# Side-chain replacements in a minibinder for a sigma-70 factor

Our target is the DNA-directed RNA polymerase sigma-70 factor from Portibacter.

Target sequence: MNYTDEELMQKAKAGELKCISILFDRYNVRLYNFFFQQTRDKGQSEDLTQNVFERIIKYRENYTEKKNFAAWIYAIARNVHMDIYRKKRFDLPGNDKVLSIADIPDETLTTEEIHSERLKIAMAQLNQDEQQLIWMTRFEKMKYAEVATVFNCSEGAIKAKIHRTMKNLKEVFFKINIDE

Starting minibinder: PDPRVVGGLQLDDGRFVYVDADGDVHLADPDELSERVKLAINWAAPLLELGAIEPRVPDAGLALLERYAAEGDPDDRRRLERLIAAAREARRQ

Predicted structure:
């Protein structure tokens, strides 16, 4: 019998904590990639993914059936990332993480790899909300209503934010010179 | 061995439509693809949206893409039409 994420979370609230390990198997890689595209650090991304599941266990009584589970888990992931990212920014003046062409291996790249690396660099130049919005809508394929729940705003506001975000991404993408 | 992905996207039902470096069009279930290939397809979709890639697709592949677009829901159709337009632009050059 294949349970939905929401059903598994209800079972976890009722004490069947093995259901959380099933949710971990479903979301582990997805959360890792969400964090890795922002941190570019394997160890940190693993730690952040683990932190999300620690919070799910700790705060499981706060989950309600009114919220889609994906929206709930990504709201937690966003908070976990903001906590760590704020700490880093406080420690050093101008310590925003900037991904540049110099950070990409100087190996021979295929045309496809060059385009993907340029997109990663362009995304890294956007603010954290913009990066997360792109990831949730374009990589995780979340519905705008679900993303609106994560950002605690209206679906119309999300549509407007993604429109502006994609315009900003396009501008940055075409300004990057991957050769110099 | 993983195929080189030069264009593609994930449909709302979870399946992947992608173009390989030879121009062949594929429809695949998620469990048929490695995580690396799935991620490459998902990176290709925003690149298509930006107008950054124009994969070369022969007539037979364009016909398949057009069929998938016609059969898809409105969101899948819109995204597949971007891929089709990019492929048509590549042929004009």
């Amino acid at each position: 019998m294949n349970y939905t994420d929401e059903e598994l979370m209800q079972k976890a609230k009722a004490g069947e904590l093995k259901c959380i390990s099933i949710l971990f198997d479903r979301y582990n890689v997805r959360l890792y990639n969400f964090f890795f595209q922002q941190t570019r650090d394997k160890g940190q991304s693993e730690d952040l993914t683990q932190n999300v599941f620690e919070r799910i266990i700790k705060y499981r009584e706060n989950y309600t059936e009114k919220k889609n589970f994906a929206a709930w888990i990504y709201a937690i992931a966003r908070n976990v990332h903001m906590d760590i990212y704020r700490k880093k920014r406080f420690d050093l003046p101008g310590n925003d993480k900037v991904l540049s062409i110099a950070d990409i291996p100087d190996e021979t790249l295929t045309t496809e790899e060059i385009h993907s690396e340029r997109l990663k660099i362009a995304m890294a130049q956007l603010n954290q909300d913009e990066q997360q919005l792109i990831w949730m809508t374009r990589f995780e394929k979340m519905k705008y209503a679900e993303v609106a729940t994560v950002f605690n705003c209206s679906e119309g506001a999300i549509k407007a934010k993604i429109h502006r975000t994609m315009k900003n991404l396009k501008e940055v993408f075409f300004k990057i010179n991957i050769d110099e | 061995p993983d195929p080189r992905v030069v264009g593609g996207l994930q449909l709302d039902d979870g399946r992947f439509v992608y173009v390989d470096a030879d121009g062949d069009v594929h429809l695949a279930d998620p469990d048929e693809l490695s995580e690396r290939v799935k991620l490459a397809i998902n990176w290709a979709a925003p690149l298509l949206e930006l107008g950054a890639i124009e994969p070369r697709v022969p007539d037979a592949g364009l016909a398949l893409l057009e069929r998938y677009a016609a059969e898809g829901d409105p969101d899948d159709r819109r995204r597949l039409e971007r891929l089709i337009a990019a492929a048509r632009e590549a042929r004009r050059q």

All structures here are predicted, and each replacement's effect is inferred from how a model scores the interface, not measured.

## Trp43Met

We begin in the binder's first helix with Trp43Met, which scores far below the starting design. The tryptophan lies against the target's Gln37, Leu119, Lys120, Met123, Trp135 and Phe139. With methionine, the model cannot place the binder reliably, so a thin, flexible chain seems a poor substitute for a broad ring. The starting design remains our incumbent.

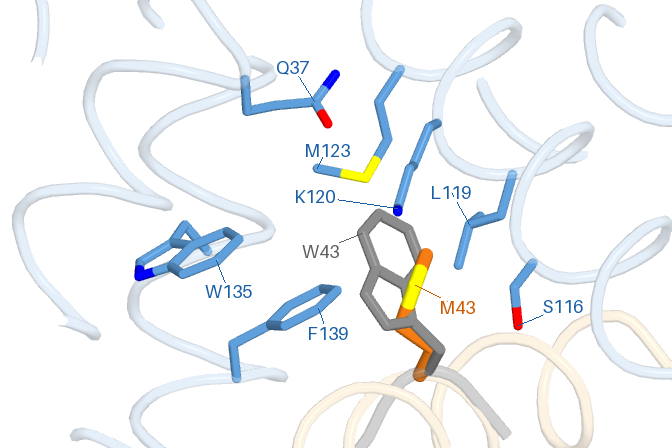
Trp43Met, with the old side chain in gray, the new in orange, and target residues including Leu119, Trp135 and Phe139 in blue. Dashes in these pictures mark polar contacts in a single prediction; the discussion ignores those that don't recur across predictions.

## Leu50Gln

Two turns along that helix we try Leu50Gln, and computed binding drops sharply. The leucine nestles among the target's Leu169, Lys170 and Phe173, whereas the candidate has no dependable docked position. A polar amide probably sits badly in this largely greasy patch, and we keep leucine.

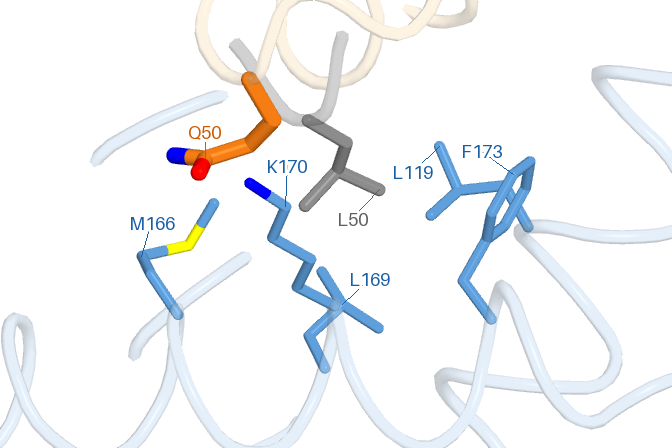
Leu50Gln, overlaid on the earlier pose, near target Leu169, Lys170 and Phe173.

## Asn42Gln

Asn42Gln, also in the first helix, scores above the incumbent. Asparagine rests on target Phe139 and hydrogen-bonds to Lys141; the longer glutamine only grazes Phe139. Those local changes don't explain the gain, although a new salt bridge from binder Asp12 to target Lys143 may contribute. We carry Gln42 forward.

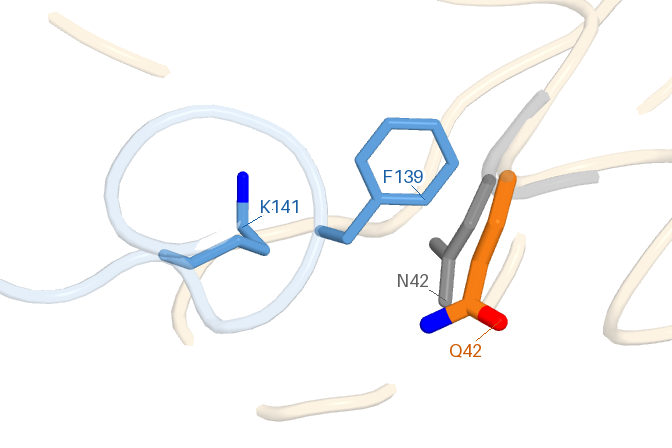
Asn42Gln beside target Phe139 and Lys141.

## Trp43Tyr

Next door we try Trp43Tyr, and computed binding goes up substantially. Tyrosine keeps the tryptophan's contacts with target Ser116, Leu119, Lys120 and Phe139, gives up Met123, and adds a hydrogen bond to Gln37. Binder Gln42 also gains a hydrogen bond to the backbone of target Phe139.

Compare this with methionine: the site appears to favor an aromatic ring, and tyrosine supplies one with a polar tip. This candidate becomes the incumbent.

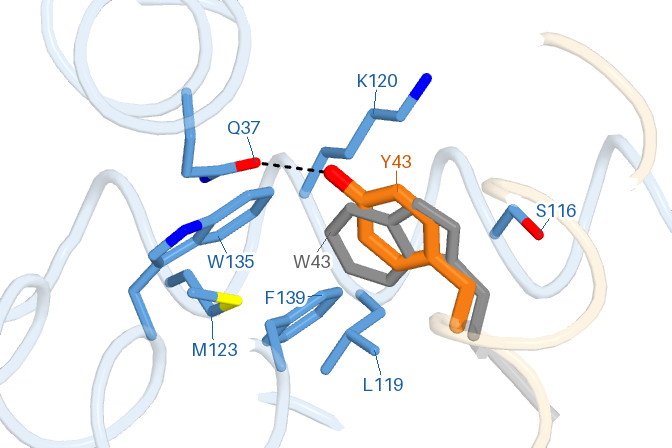
Trp43Tyr among target Gln37, Ser116, Leu119, Lys120 and Phe139.

## Gly51Pro

Gly51Pro, in the loop after the first helix, lands far below the incumbent. Glycine only brushes target Phe174, yet with proline the binder's placement becomes uncertain. Perhaps this turn needs a backbone shape that glycine allows and proline's ring forbids. Glycine stays.

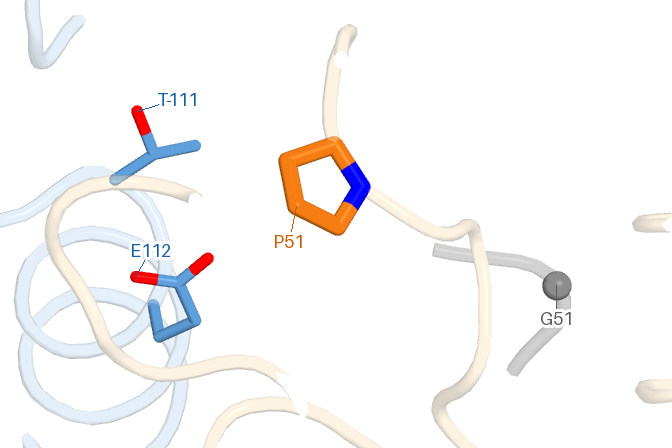
Gly51Pro, superimposed on the earlier pose, with target Thr111 and Glu112.

## Arg79Lys

In the binder's third helix, Arg79Lys sends computed binding steeply down. Either residue puts a positive charge near target Lys141. The candidate loses a salt bridge between binder Asp75 and target Lys143, but the contacts offer no clear account of so large a fall. We retain arginine.

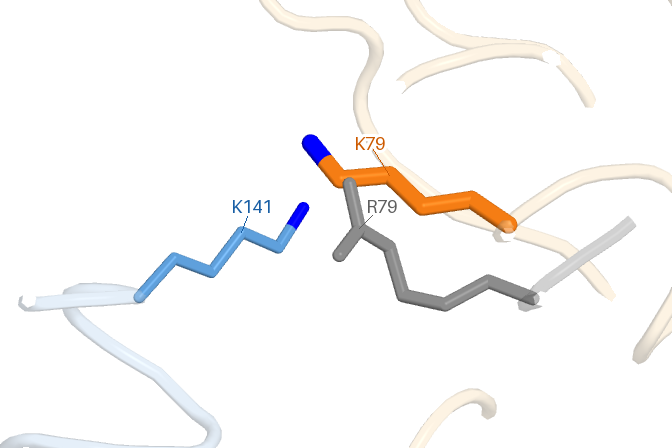
Arg79Lys near target Lys141.

## Pro46Val

Back in the first helix, Pro46Val raises computed binding. Proline touches target Leu119 and Phe139; valine keeps both and reaches Arg138, while binder Leu39 settles against target Trp135 and Phe139. Fuller nonpolar packing is a plausible reason for the gain, and Val46 joins the incumbent.

Binder Val6 loses its packing against target Glu112. The bridge from binder Asp75 to target Lys143 goes too, so its loss alone is unlikely to explain the previous candidate.

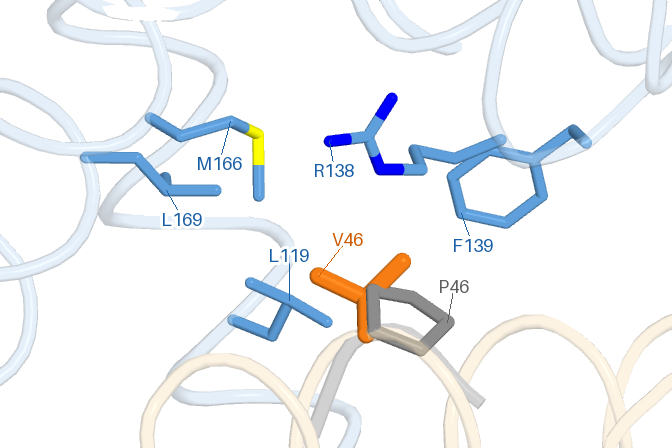
Pro46Val facing target Leu119, Arg138 and Phe139.

## Glu35Asp

Glu35Asp, early in the first helix, scores level with the incumbent. Glutamate leans on target Val29, which the shorter aspartate scarcely reaches. That contact seems to matter little, and we leave Glu35 in place.

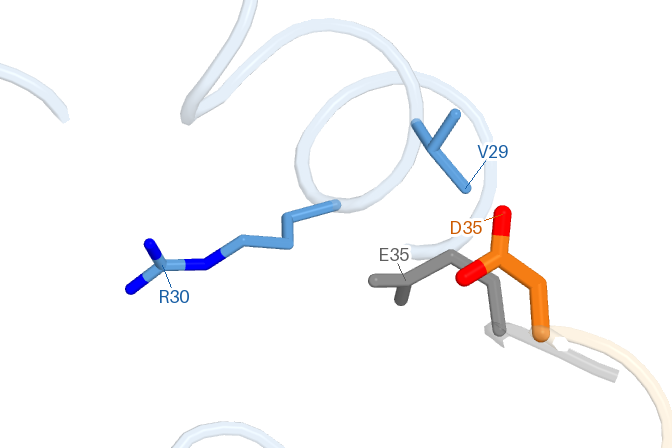
Glu35Asp with target Val29 and Arg30.

## Ala52Ile

With Ala52Ile, in the loop beyond that helix, computed binding hardly moves. Alanine touches target Phe173, and isoleucine extends to Phe174 as well. Binder Val6 regains target Glu112, while binder Leu50 loses target Phe173 and makes a backbone hydrogen bond to Lys170. These changes may cancel out, and we keep alanine.

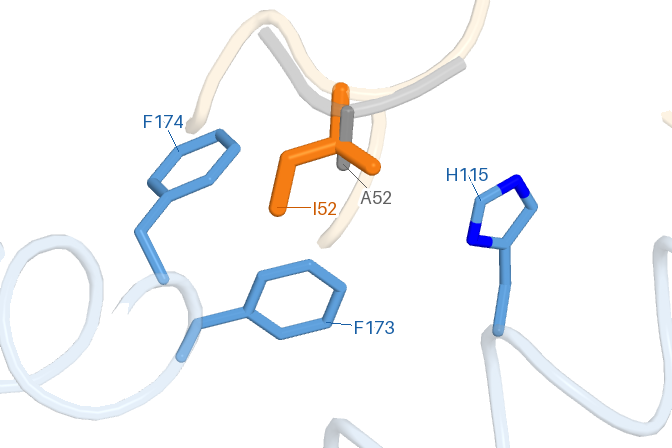
Ala52Ile alongside target His115, Phe173 and Phe174.

## Arg4Lys

Near the binder's N-terminus, the loop replacement Arg4Lys scores about the same as the incumbent. Lysine preserves the contact with target Thr110 but not the salt bridge to Glu112, against which binder Val6 now packs. The bridge looks dispensable or easily compensated. Arginine stays.

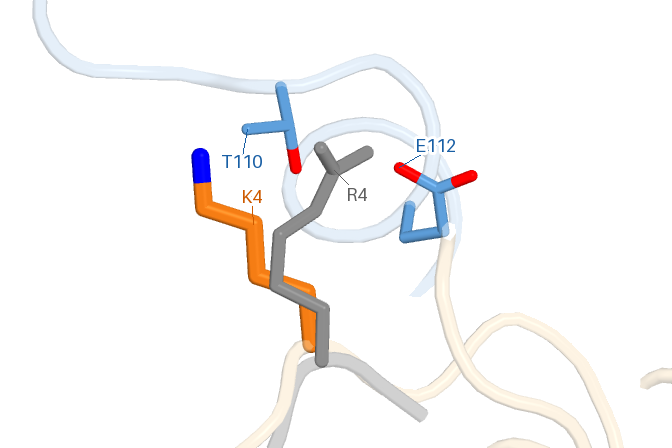
Arg4Lys next to target Thr110 and Glu112.

## Leu50Tyr

At the end of the first helix, Leu50Tyr scores below the incumbent. Tyrosine keeps target Leu169 and Lys170, adds Met166 and Phe174, and hydrogen-bonds to the Met166 backbone, but it loses Phe173. Farther off, binder Arg4 switches partners and binder Gln10 leaves target Lys141. The bigger ring may shift the whole fit, so despite its new contacts we pass it over.

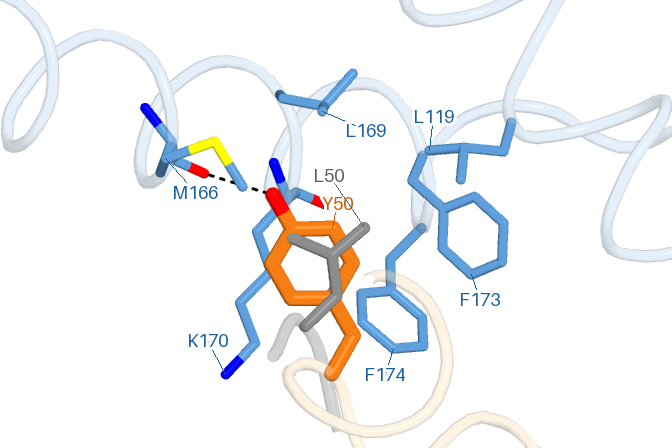
Leu50Tyr among target Met166, Leu169, Lys170, Phe173 and Phe174.

## Glu49Ile

One residue earlier comes Glu49Ile, and computed binding falls a long way. Glutamate forms a salt bridge with target Arg138 and lies against Met166; with isoleucine, no trustworthy complex emerges. Losing the charge that pairs with Arg138 is a likely cause. We hold on to glutamate.

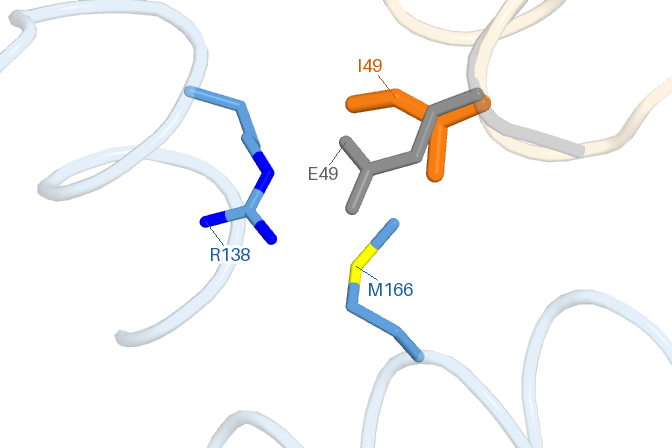
Glu49Ile, laid over the earlier pose, beside target Arg138 and Met166.

## Asp12Glu

Asp12Glu, in a binder loop, leaves computed binding essentially unchanged. Both acids make only glancing contact with target Lys141, so the extra length apparently finds nothing useful. The incumbent stands.

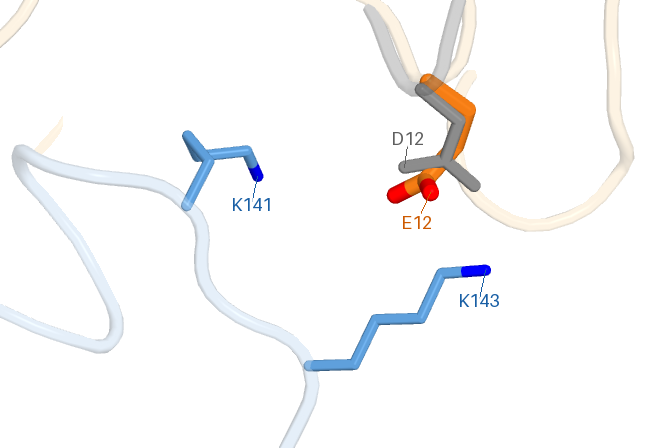
Asp12Glu near target Lys141 and Lys143.

## Leu50Gln, with Gln42, Tyr43 and Val46

Made on the current incumbent, Leu50Gln scores far below it. This time we have a complex to inspect: glutamine still touches target Leu169 and Lys170 and hydrogen-bonds to the Lys170 backbone, but loses Phe173. As with tyrosine, a hydrogen bond does not seem to make up for leucine's nonpolar fit. Leucine remains.

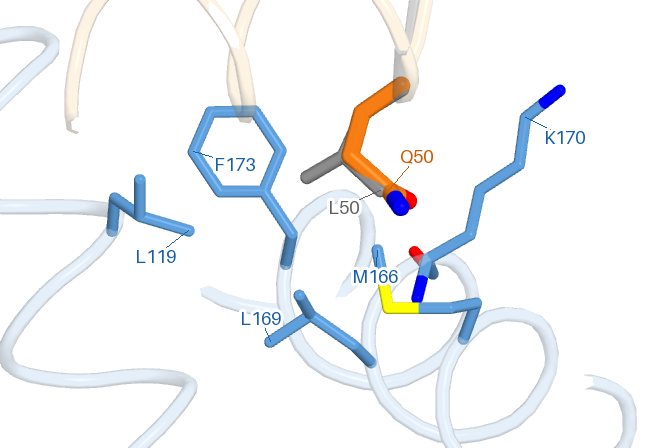
Leu50Gln with target Leu169, Lys170 and Phe173.

## Leu47Tyr

Computed binding goes down with Leu47Tyr, a turn earlier in the helix. Like leucine, tyrosine contacts target His115, Leu119 and Phe173, and it adds a hydrogen bond to the His115 backbone. However, binder Arg4, Gln10 and Ile53 lose their packing against target Thr110, Lys141 and His115, respectively. The ring's bulk may be nudging the partners apart, and we set it aside.

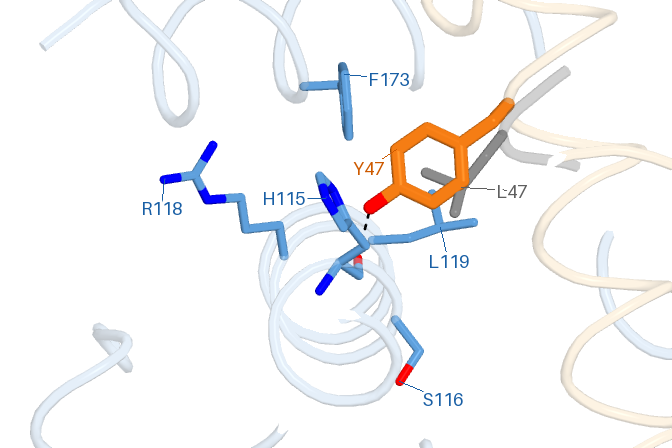
Leu47Tyr facing target His115, Leu119 and Phe173.

## Leu47Phe

At the same position, Leu47Phe comes in far below the incumbent. Phenylalanine keeps leucine's target partners and adds Ser116, but again binder Arg4 loses target Thr110 and binder Ile53 loses target His115. Both rings therefore appear too bulky, with tyrosine's hydrogen bond perhaps softening the cost. We stay with leucine.

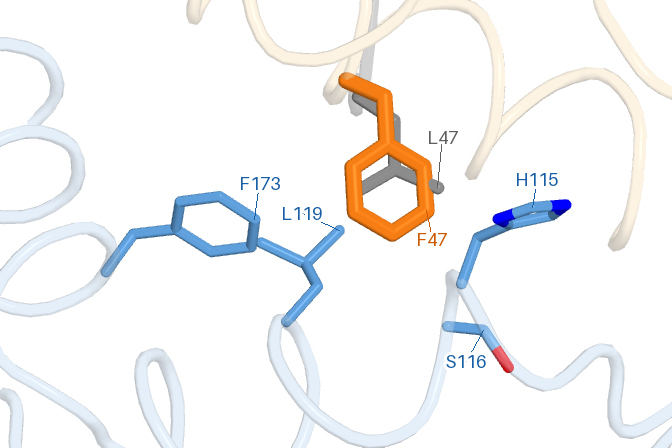
Leu47Phe among target His115, Ser116, Leu119 and Phe173.

## Val6Ile

On the binder's first strand, Val6Ile roughly ties with the incumbent. Valine just skims target Glu112, and the larger isoleucine sits against it. Nonpolar contact with an acidic residue presumably offers little, and the replacement is not kept.

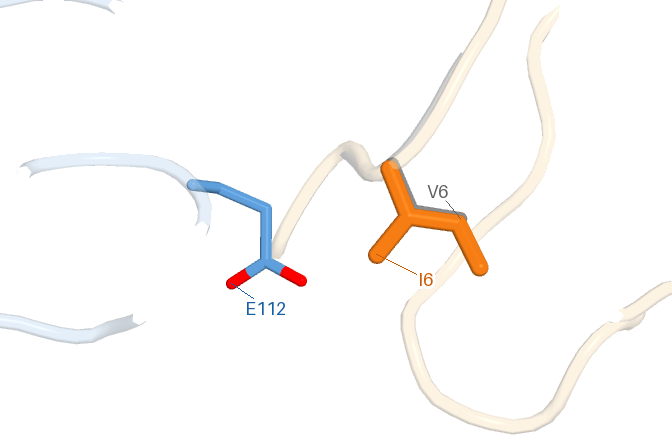
Val6Ile beside target Glu112.

## Arg79Pro

Arg79Pro, in the third helix, makes no appreciable difference to computed binding. Proline removes the positive charge near target Lys141 and has no consistent target contact. Arginine thus seems inessential, which leaves the result with lysine unexplained. The incumbent is unchanged.

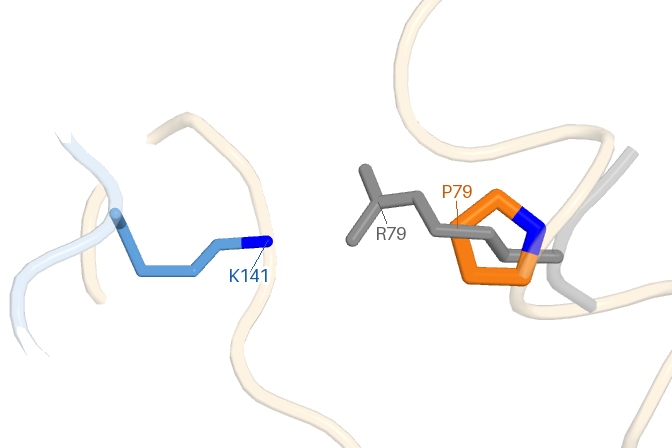
Arg79Pro with target Lys141.

## Asn42Gln, Trp43Tyr and Pro46Val together

The best design carries these three replacements and scores far above the start, with a confidently predicted interface.

Final sequence: PDPRVVGGLQLDDGRFVYVDADGDVHLADPDELSERVKLAIQYAAVLLELGAIEPRVPDAGLALLERYAAEGDPDDRRRLERLIAAAREARRQ

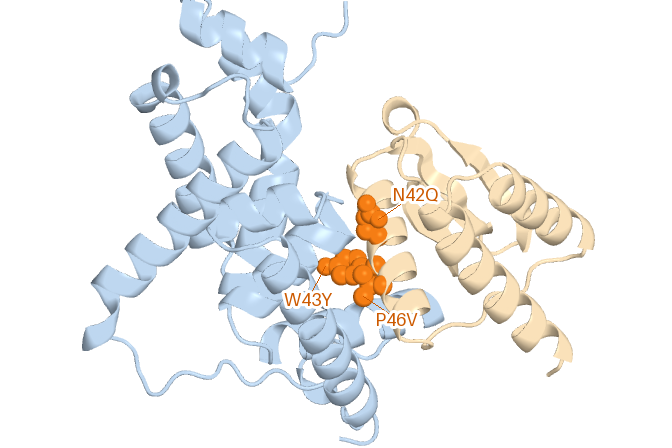
The whole final complex, with the target in pale blue, the binder in pale orange, and Gln42, Tyr43 and Val46 as orange spheres.

So what does this target want? The predictions favor a binder helix that lays nonpolar side chains across target Leu119, Phe139 and Phe173. On the binder, they prefer an aromatic ring at 43, with tyrosine the best of those tried, although its hydrogen bond to target Gln37 is absent from the final model. They favor valine over proline at 46, and leucine at both 47 and 50. Polar contacts flank this core: binder Gln42 meets the backbone of target Phe139, and acidic Glu49 pairs with target Arg138.

The predictions argue against methionine at binder position 43, aromatic rings at 47, glutamine or tyrosine at 50, isoleucine in place of the acid at 49, proline at 51 and, for unclear reasons, lysine at 79. The modest replacements at 4, 6, 12, 35 and 52 change little. At the two leucines especially, computed binding appears to reward a side chain that fits over one that adds a hydrogen bond.